The target is a DUF4279 domain-containing protein from Bacillota.

Target sequence: MSISKIRIDFWLTGDLFEADEVSEILQIEPTKFKRKEEYPLPQTALTSWKLSTKKEECKAVCWQFEKLINLLKGKEGLIIELCEQYELTASFTVVVEMEAGNGPELVLTKDIILFIAAINAEVGFDLYID

Starting nanobody, numbered sequentially rather than by an antibody scheme: QVQLVESGGGLVQAGGSLRLSCAASGRTDGIVAMGWFRQAPGKEREFVAVVFWPDDSTDYAHSVKGRFTISRDNAKNTVYLQMNSLKPEDTAVYYCAVARRGPAGPQDYYWGQGTQVTVSS

In silico complex, binder last:
């Protein structure tokens, strides 16, 4: 019986924007940046700026979320401004690897919910269940 | 996360036909499109055809339109490329690609290993 592994990705996605500008404004280097033209099917793709936690054994989603929020705290206004200026979407993907019936706590605390709402972001859960 | 296995390549005379297959396995929920690309020696990989989920709408490169048909098996995550009226210019390694969208994130893309198609004059 194994402990769940959790990674959380924060995304800024859109059609046209420059990684250097986003990174300079936020004072954060992304984990990965990819232009839509690098994808096999550019017409279905978006340019993406990604900030991720390391995938780790973890009993609760909120511990991984707090790592990302600590990096983003204080930058909510800048994120909103970037999204408005470049028509970007902000989102989080919670990636969980788990055994059936033995998953982590999937609790988003009030502080996490308020942060997500402050940057007008969505959260999705990508569950890999054995 | 998604594994792709191509088959059906080979040697054929100009004017002939071949049918390529590509089967997706692994994490196949969230597939939004599958398609074919090709790469001739010394050239960049180029788009050939794509089919989109769930409505099976399709798109083709101008150079193959009317000669090639992409389709999928509704019961499986498998796509086919029927290639008719083949020309020597169609000689290339053909790669299957899949686009998968996870929850609240951008699409990811996965490539197969490729299958050789050779059209002799």
């Amino acid at each position: 019986m194994s402990i769940s592994k959790i990674r959380i990705d924060f995304w800024l996605t859109g059609d046209l924007f420059e990684a250097d500008e986003v990174s300079e404004i936020l004072q954060i280097e992304p984990t990965k940046f990819k232009r839509k033209e690098e994808y096999p099917l550019p017409q279905t793709a978006l340019t993406s700026w990604k900030l991720s936690t390391k995938k780790e054994e973890c009993k609760a989603v909120c511990w991984q979320f707090e790592k990302l929020i600590n990096l983003l705290k204080g930058k909510e206004g800048l994120i909103i401004e970037l999204c408005e200026q470049y028509e970007l979407t902000a989102s989080f993907t919670v990636v969980v690897e788990m055994e059936a019936g033995n998953g982590p706590e999937l609790v988003l605390t009030k502080d996490i919910i308020l942060f997500i709402a402050a940057i007008n972001a969505e959260v999705g859960f990508d569950l890999y269940i054995d | 996360q998604v594994q792709l296995v191509e088959s059906g390549g080979g040697l054929v005379q100009a004017g002939g036909s071949l049918r390529l297959s590509c089967a997706a396995s692994g994490r196949t929920d969230g597939i939004v499109a599958m398609g074919w690309f090709r790469q001739a020696p010394g050239k960049e990989r180029e788009f050939v055809a794509v089919v989109f989920w769930p409505d099976d709408s399709t798109d083709y490169a101008h150079s193959v339109k009317g000669r090639f048909t992409i389709s999928r098996d509704n019961a499986k995550n498998t796509v086919y490329l029927q290639m008719n009226s083949l020309k020597p210019e169609d000689t290339a390694v053909y790669y299957c690609a899949v686009a998968r969208r996870g929850p609240a994130g951008p699409q990811d893309y996965y490539w197969g290993q490729g299958t050789q198609v050779t059209v002799s004059s």

Every structure and binding effect described here is a computed prediction, not a laboratory measurement.

## Mutant 1: Ala104Phe and Tyr109Asp

Problem: In predicted binding, is Ala104Phe with Tyr109Asp, both in CDR3, an improvement or a regression over the starting template?

Solution: A regression. In the template, Ala104 makes backbone hydrogen bonds to target Ser91 and Thr93. Tyr109 lies against the target's Tyr39–Leu41 loop and hydrogen-bonds to its Leu41 backbone and Thr44. The mutant has no reliable pose, so neither mutation can be singled out.

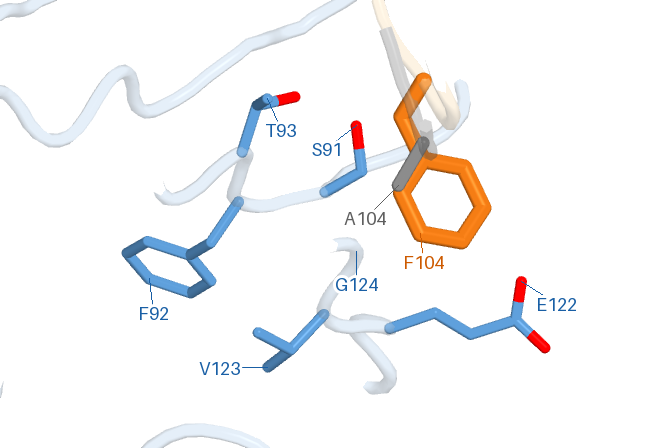
Ala104Phe near target Ser91–Thr93 and Glu122–Gly124, with the old side chain gray, the new one orange and target residues blue. Each close-up shows one of several predicted models, with close polar atoms joined by dashes; the discussion ignores those that don't recur across predictions.

## Mutant 2: Ala104Tyr

Problem: Is it true that Ala104Tyr alone would leave predicted binding unaffected?

Solution: No, it would drop. Again the pose is uncertain. Perhaps this template's CDR3 cannot fit a large ring while keeping its backbone bonds to the target strand. The starting design stays.

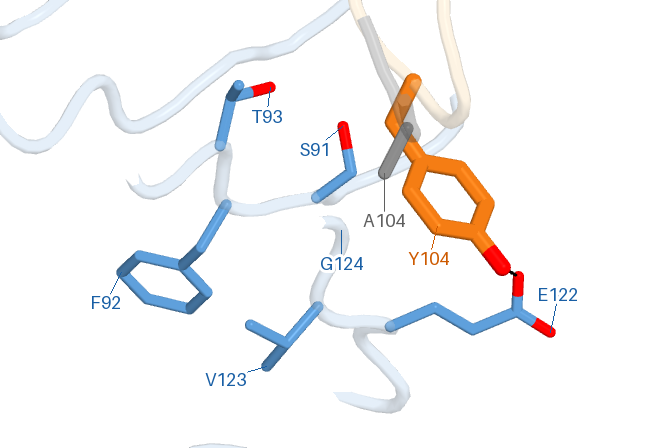
Ala104Tyr near target Ser91–Thr93 and Glu122–Gly124.

## Mutant 3: Gln107Pro

Problem: What is the predicted effect of Gln107Pro, in CDR3, on binding?

Solution: Favourable: binding improves. Glutamine hydrogen-bonds to the backbone of target Thr44, whereas proline rests against Thr44 and Ala45. Binder residues 103 and 104 lose their backbone bonds, but Pro103 now packs against target Thr93 and Pro106 against target Tyr39. Proline restricts the backbone and may hold the loop in a better-fitting shape. This becomes the template.

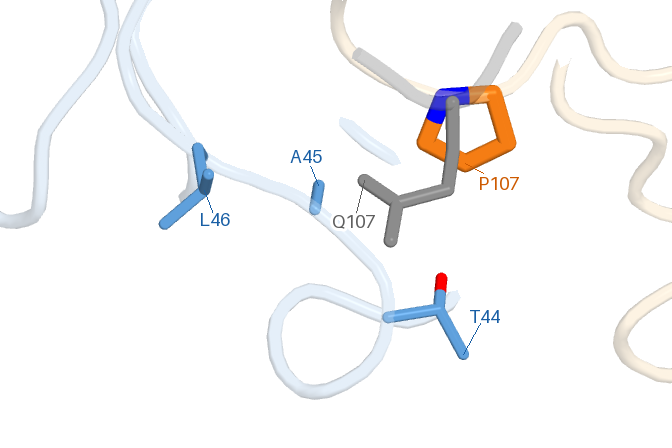
Gln107Pro near target Thr44, Ala45 and Leu46.

## Mutant 4: Ser57Ala and Asp108Tyr

Problem: Is Ser57Ala in CDR2 with Asp108Tyr in CDR3 predicted to give a stronger binder?

Solution: No, a weaker one. Position 57 has no lasting target contact either way. Tyr108 gains a hydrogen bond to target Asp126 that the aspartate lacks, but binder Phe47, Arg101 and Pro103 lose contacts with target Leu41, Thr44 and Thr93, respectively. The new bonds here and elsewhere apparently fail to compensate. Neither mutation is kept.

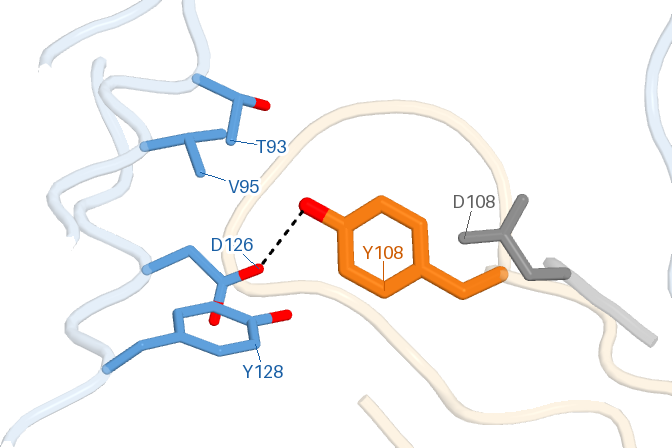
Asp108Tyr near target Thr93, Val95, Asp126 and Tyr128.

## Mutant 5: Phe52Leu

Problem: Does Phe52Leu, in CDR2, improve or worsen predicted binding relative to the template?

Solution: Neither; it performs on par. Phenylalanine lies against Gln43 and Thr44 of a target helix, while leucine only grazes Thr44. The ring's packing seems to contribute little here. The template keeps Phe52.

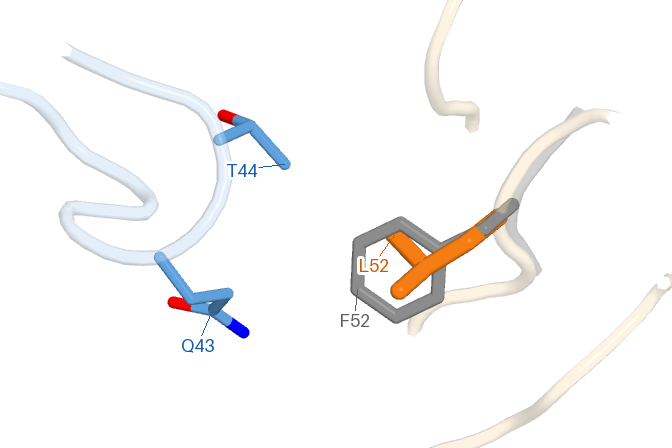
Phe52Leu near target Gln43 and Thr44.

## Mutant 6: Arg27Lys and Ala104Tyr

Problem: Would Arg27Lys in CDR1 with Ala104Tyr leave predicted binding unchanged?

Solution: No, it would rise. Lysine preserves arginine's salt bridge to target Asp126, hydrogen bond to the Leu127 backbone and packing against Tyr128. Ala104 only skims the target in this template, but tyrosine covers target Ser91 and Glu122–Gly124 and hydrogen-bonds to Glu122. A flat ring suits a strand surface left open by glycine.

The same tyrosine fares poorly in mutant 2, so context matters: Pro107, Lys27 or both may make the difference. Both new mutations join the template.

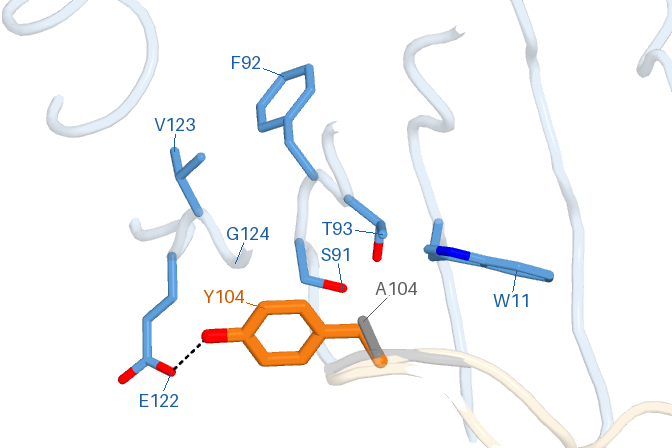
Ala104Tyr near target Trp11, Ser91–Thr93 and Glu122–Gly124.

## Mutant 7: Phe52Val and Pro103Leu

Problem: How do Phe52Val and the CDR3 mutation Pro103Leu affect modelled binding?

Solution: Very unfavourably. Val52 loses the ring's contact with target Gln43. Leu103 keeps proline's contacts with target Gly124–Asp126 but not Thr93, and binder Arg100 loses its bonds to target Asp126 and Tyr128. A looser CDR3 could explain this, though the two mutations are not separated. The template stands.

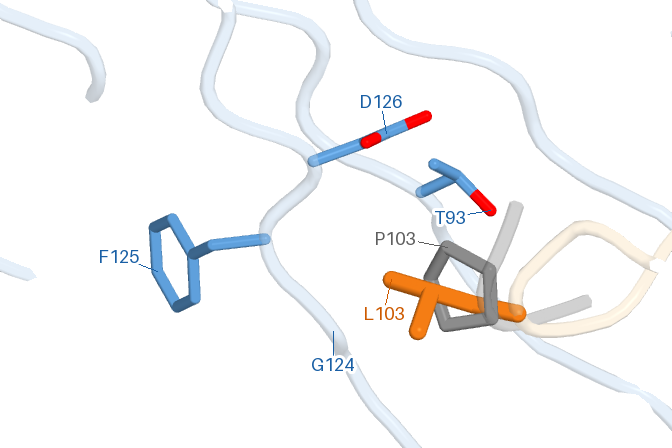
Pro103Leu near target Thr93 and Gly124–Asp126.

## Mutant 8: Ala33Gly

Problem: Is the CDR1 mutant Ala33Gly expected to bind more strongly?

Solution: No, more weakly. Alanine just brushes target Thr44 and glycine makes no lasting contact, while binder Phe52 gains one with target Leu41. These small changes do not explain the decline; glycine's flexibility might. Ala33 stays.

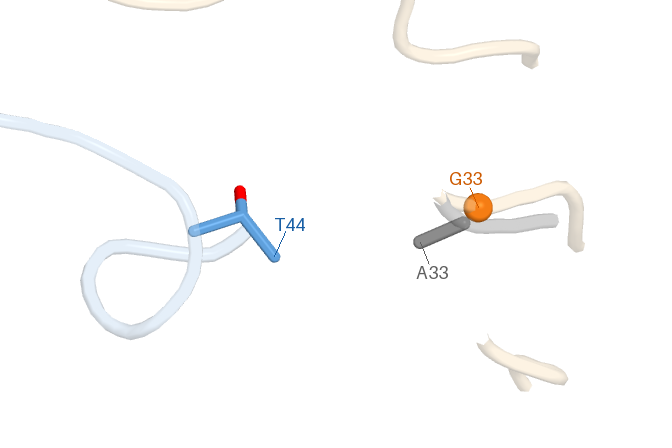
Ala33Gly near target Thr44.

## Mutant 9: Tyr104Val

Problem: In predicted binding, is Tyr104Val an improvement or a regression?

Solution: A large regression. Valine touches target Ser91, Thr93 and Gly124 but gives up tyrosine's packing against Glu122 and Val123 and its hydrogen bond to Glu122. In this template, the site appears to need a longer side chain with a polar tip. Tyr104 stays.

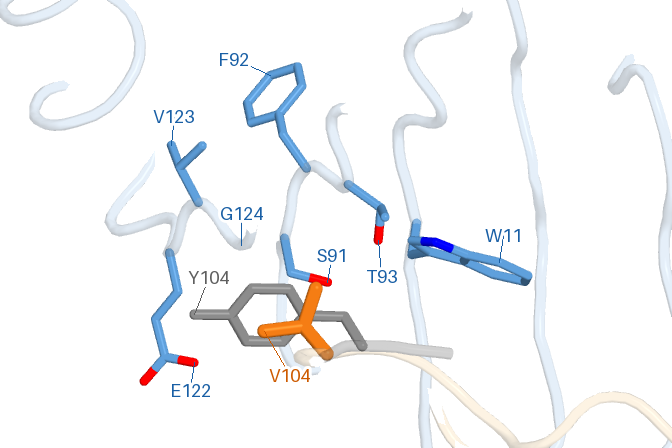
Tyr104Val near target Trp11, Ser91–Thr93 and Glu122–Gly124.

## Mutant 10: Arg100Tyr and Pro106Val

Problem: Is it true that Arg100Tyr with Pro106Val, both in CDR3, would leave predicted binding unaffected?

Solution: No, it would drop sharply. Arg100 forms a salt bridge with target Asp126 and a hydrogen bond with Tyr128; uncharged tyrosine makes neither. Pro106 nestles among target Trp11, Tyr39, Ala45 and Ser48, while valine touches only Trp11. Either loss could be costly, and neither mutation is kept.

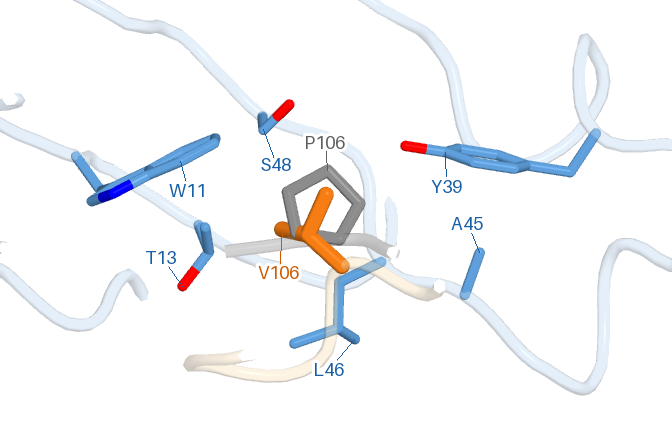
Pro106Val near target Trp11, Thr13, Tyr39, Ala45, Leu46 and Ser48.

## Mutant 11: Phe52His and Tyr104Leu

Problem: What is the computed effect of Phe52His with Tyr104Leu on binding?

Solution: Strongly unfavourable. His52 leaves target Gln43 and only grazes Thr44. Leu104 covers the same target residues as tyrosine but cannot hydrogen-bond to Glu122, and binder Pro106 loses target Tyr39 and Ala45. Hydrophobic bulk at 104 may not be enough, although histidine could share the blame. The template is unchanged.

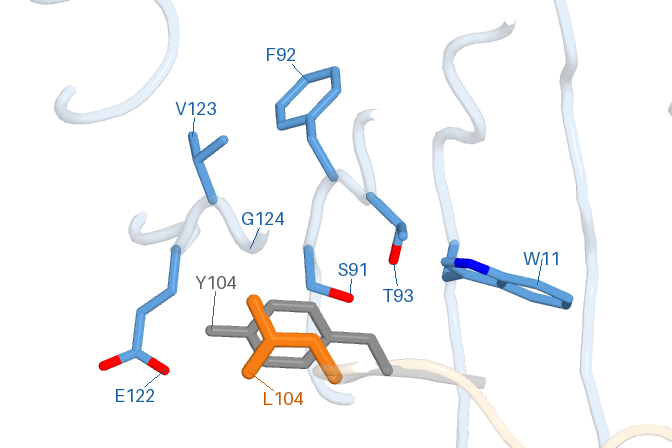
Tyr104Leu near target Trp11, Ser91–Thr93 and Glu122–Gly124.

## Mutant 12: Ala99Gly and Arg101Lys

Problem: Is Ala99Gly with Arg101Lys, both in CDR3, predicted to give a stronger binder?

Solution: Yes, stronger. Neither new residue holds a contact with the target, and of the old pair only Arg101 brushes it, at Thr44. Elsewhere, binder Val32 now packs against target Thr44, and Tyr109 exchanges its hydrogen bond to target Leu41 for packing. The benefit is probably indirect, through how the loops settle, and cannot be assigned to one mutation. Both enter the template.

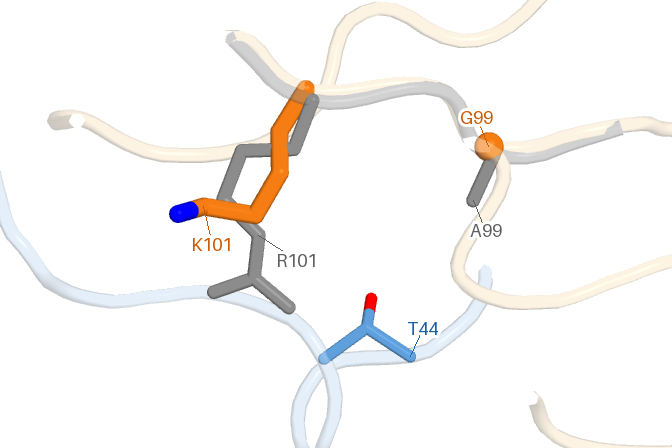
Arg101Lys and Ala99Gly with target Thr44.

## Mutant 13: Tyr104Pro and Tyr109Asp

Problem: Does Tyr104Pro with Tyr109Asp improve or worsen predicted binding?

Solution: It worsens it greatly. The pose shifts, and Pro104 sits against target Trp11, Tyr39 and Ser48, away from tyrosine's site by Glu122. Asp109 keeps none of Tyr109's contacts with target Tyr39–Leu41 and Thr44; a small charged group is a poor match for that largely nonpolar loop. Removing both rings plausibly unseats the binder. The template keeps them.

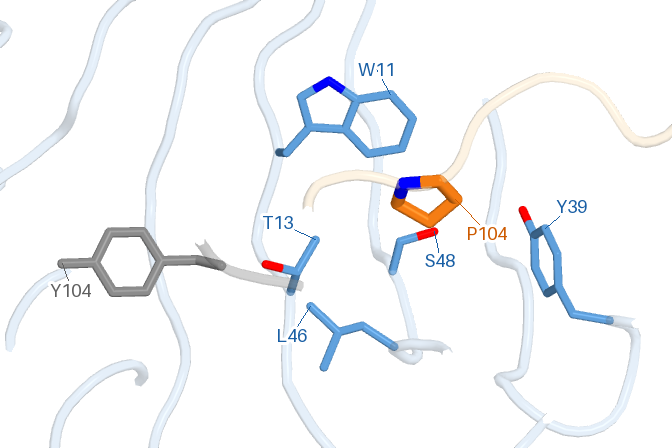
Tyr104Pro near target Trp11, Thr13, Tyr39, Leu46 and Ser48, with the old binder laid onto the new pose.

## Mutant 14: Pro106Ala

Problem: Would Pro106Ala leave modelled binding as it is?

Solution: No, it would fall steeply. Like valine in mutant 10, alanine keeps target Trp11 but loses Tyr39, Ala45 and Ser48. Binder Lys27 also loses its contacts with target Asp126–Tyr128. Proline likely both fills this site and shapes the loop, with effects across the interface. It stays.

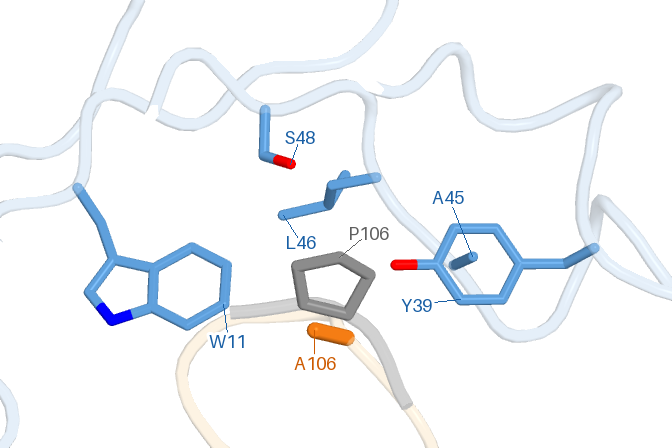
Pro106Ala near target Trp11, Tyr39, Ala45, Leu46 and Ser48.

## Mutant 15: Phe52Leu and Pro103Ala

Problem: How do Phe52Leu and Pro103Ala together affect predicted binding?

Solution: Unfavourably. Leu52 again trades packing against target Gln43 and Thr44 for a glancing contact. Pro103 spans target Thr93 and Gly124–Asp126, whereas alanine reaches only Gly124. Since Phe52Leu is neutral in an earlier template, losing proline is the likelier cause. Neither mutation is kept.

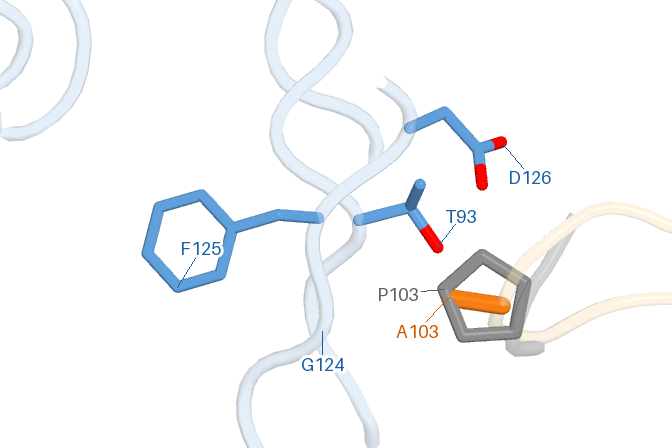
Pro103Ala near target Thr93 and Gly124–Asp126.

## Mutant 16: Tyr104Pro

Problem: Is Tyr104Pro alone expected to give a stronger binder?

Solution: No, a much weaker one. Proline lies against target Ser91–Thr93 and Gly124 and gains a backbone hydrogen bond to Thr93, but it abandons Glu122 and Val123. Binder Pro103 also loses target Thr93 and Gly124. As with valine, a compact residue seems unable to replace tyrosine's reach. The template stands.

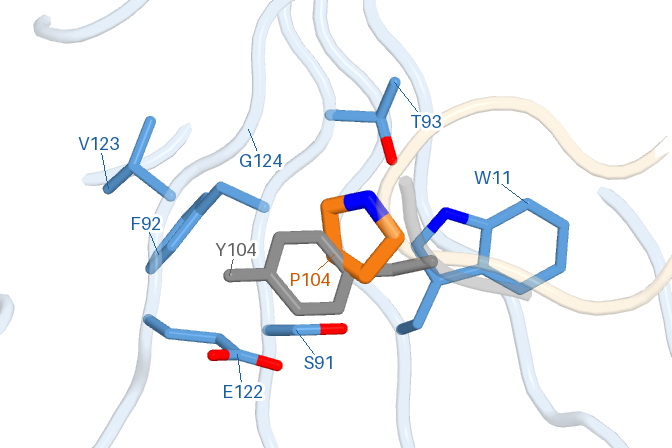
Tyr104Pro near target Trp11, Ser91–Thr93 and Glu122–Gly124.

## The best design and what the target favors

The best design is mutant 12, which carries Arg27Lys, Ala99Gly, Arg101Lys, Ala104Tyr and Gln107Pro. It has a confidently modelled interface and is predicted to bind far better than the start.

Final sequence: QVQLVESGGGLVQAGGSLRLSCAASGKTDGIVAMGWFRQAPGKEREFVAVVFWPDDSTDYAHSVKGRFTISRDNAKNTVYLQMNSLKPEDTAVYYCAVGRKGPYGPPDYYWGQGTQVTVSS

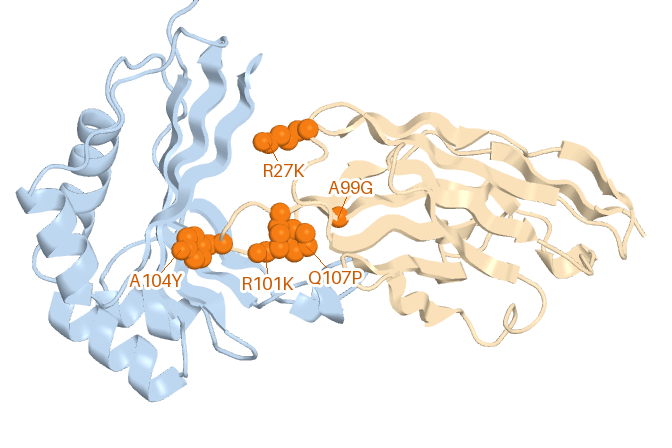
The final complex, with the target pale blue, the binder pale orange and side chains that differ from the start as orange spheres.

The predictions favor a proline-rich CDR3 that fits both the target's strands and its Tyr39–Ala45 stretch. Binder Pro106 sits among target Trp11, Tyr39, Ala45 and Ser48, and Pro107 rests against Thr44 and Ala45. Pro103 also appears preferred, though it is only replaced alongside other mutations. With Pro107 and Lys27 present, position 104 favors tyrosine, which covers target Glu122–Gly124 and hydrogen-bonds to Glu122.

The favored design also meets target Asp126 with positive side chains at binder positions 27 and 100. It covers target Pro40 and Leu41 with nonpolar and aromatic groups: Tyr109, Val50 and the framework's Phe37, Phe47 and Trp111. Binder position 52 accepts leucine in the one template where that mutation is tested alone.

The predictions argue against shrinking binder Tyr104 or Pro106 and against glycine at 33. Less conclusively, they disfavor aspartate at 109 and removing the charge at 100. A new hydrogen bond is no guarantee of better predicted binding, especially when existing packing is lost.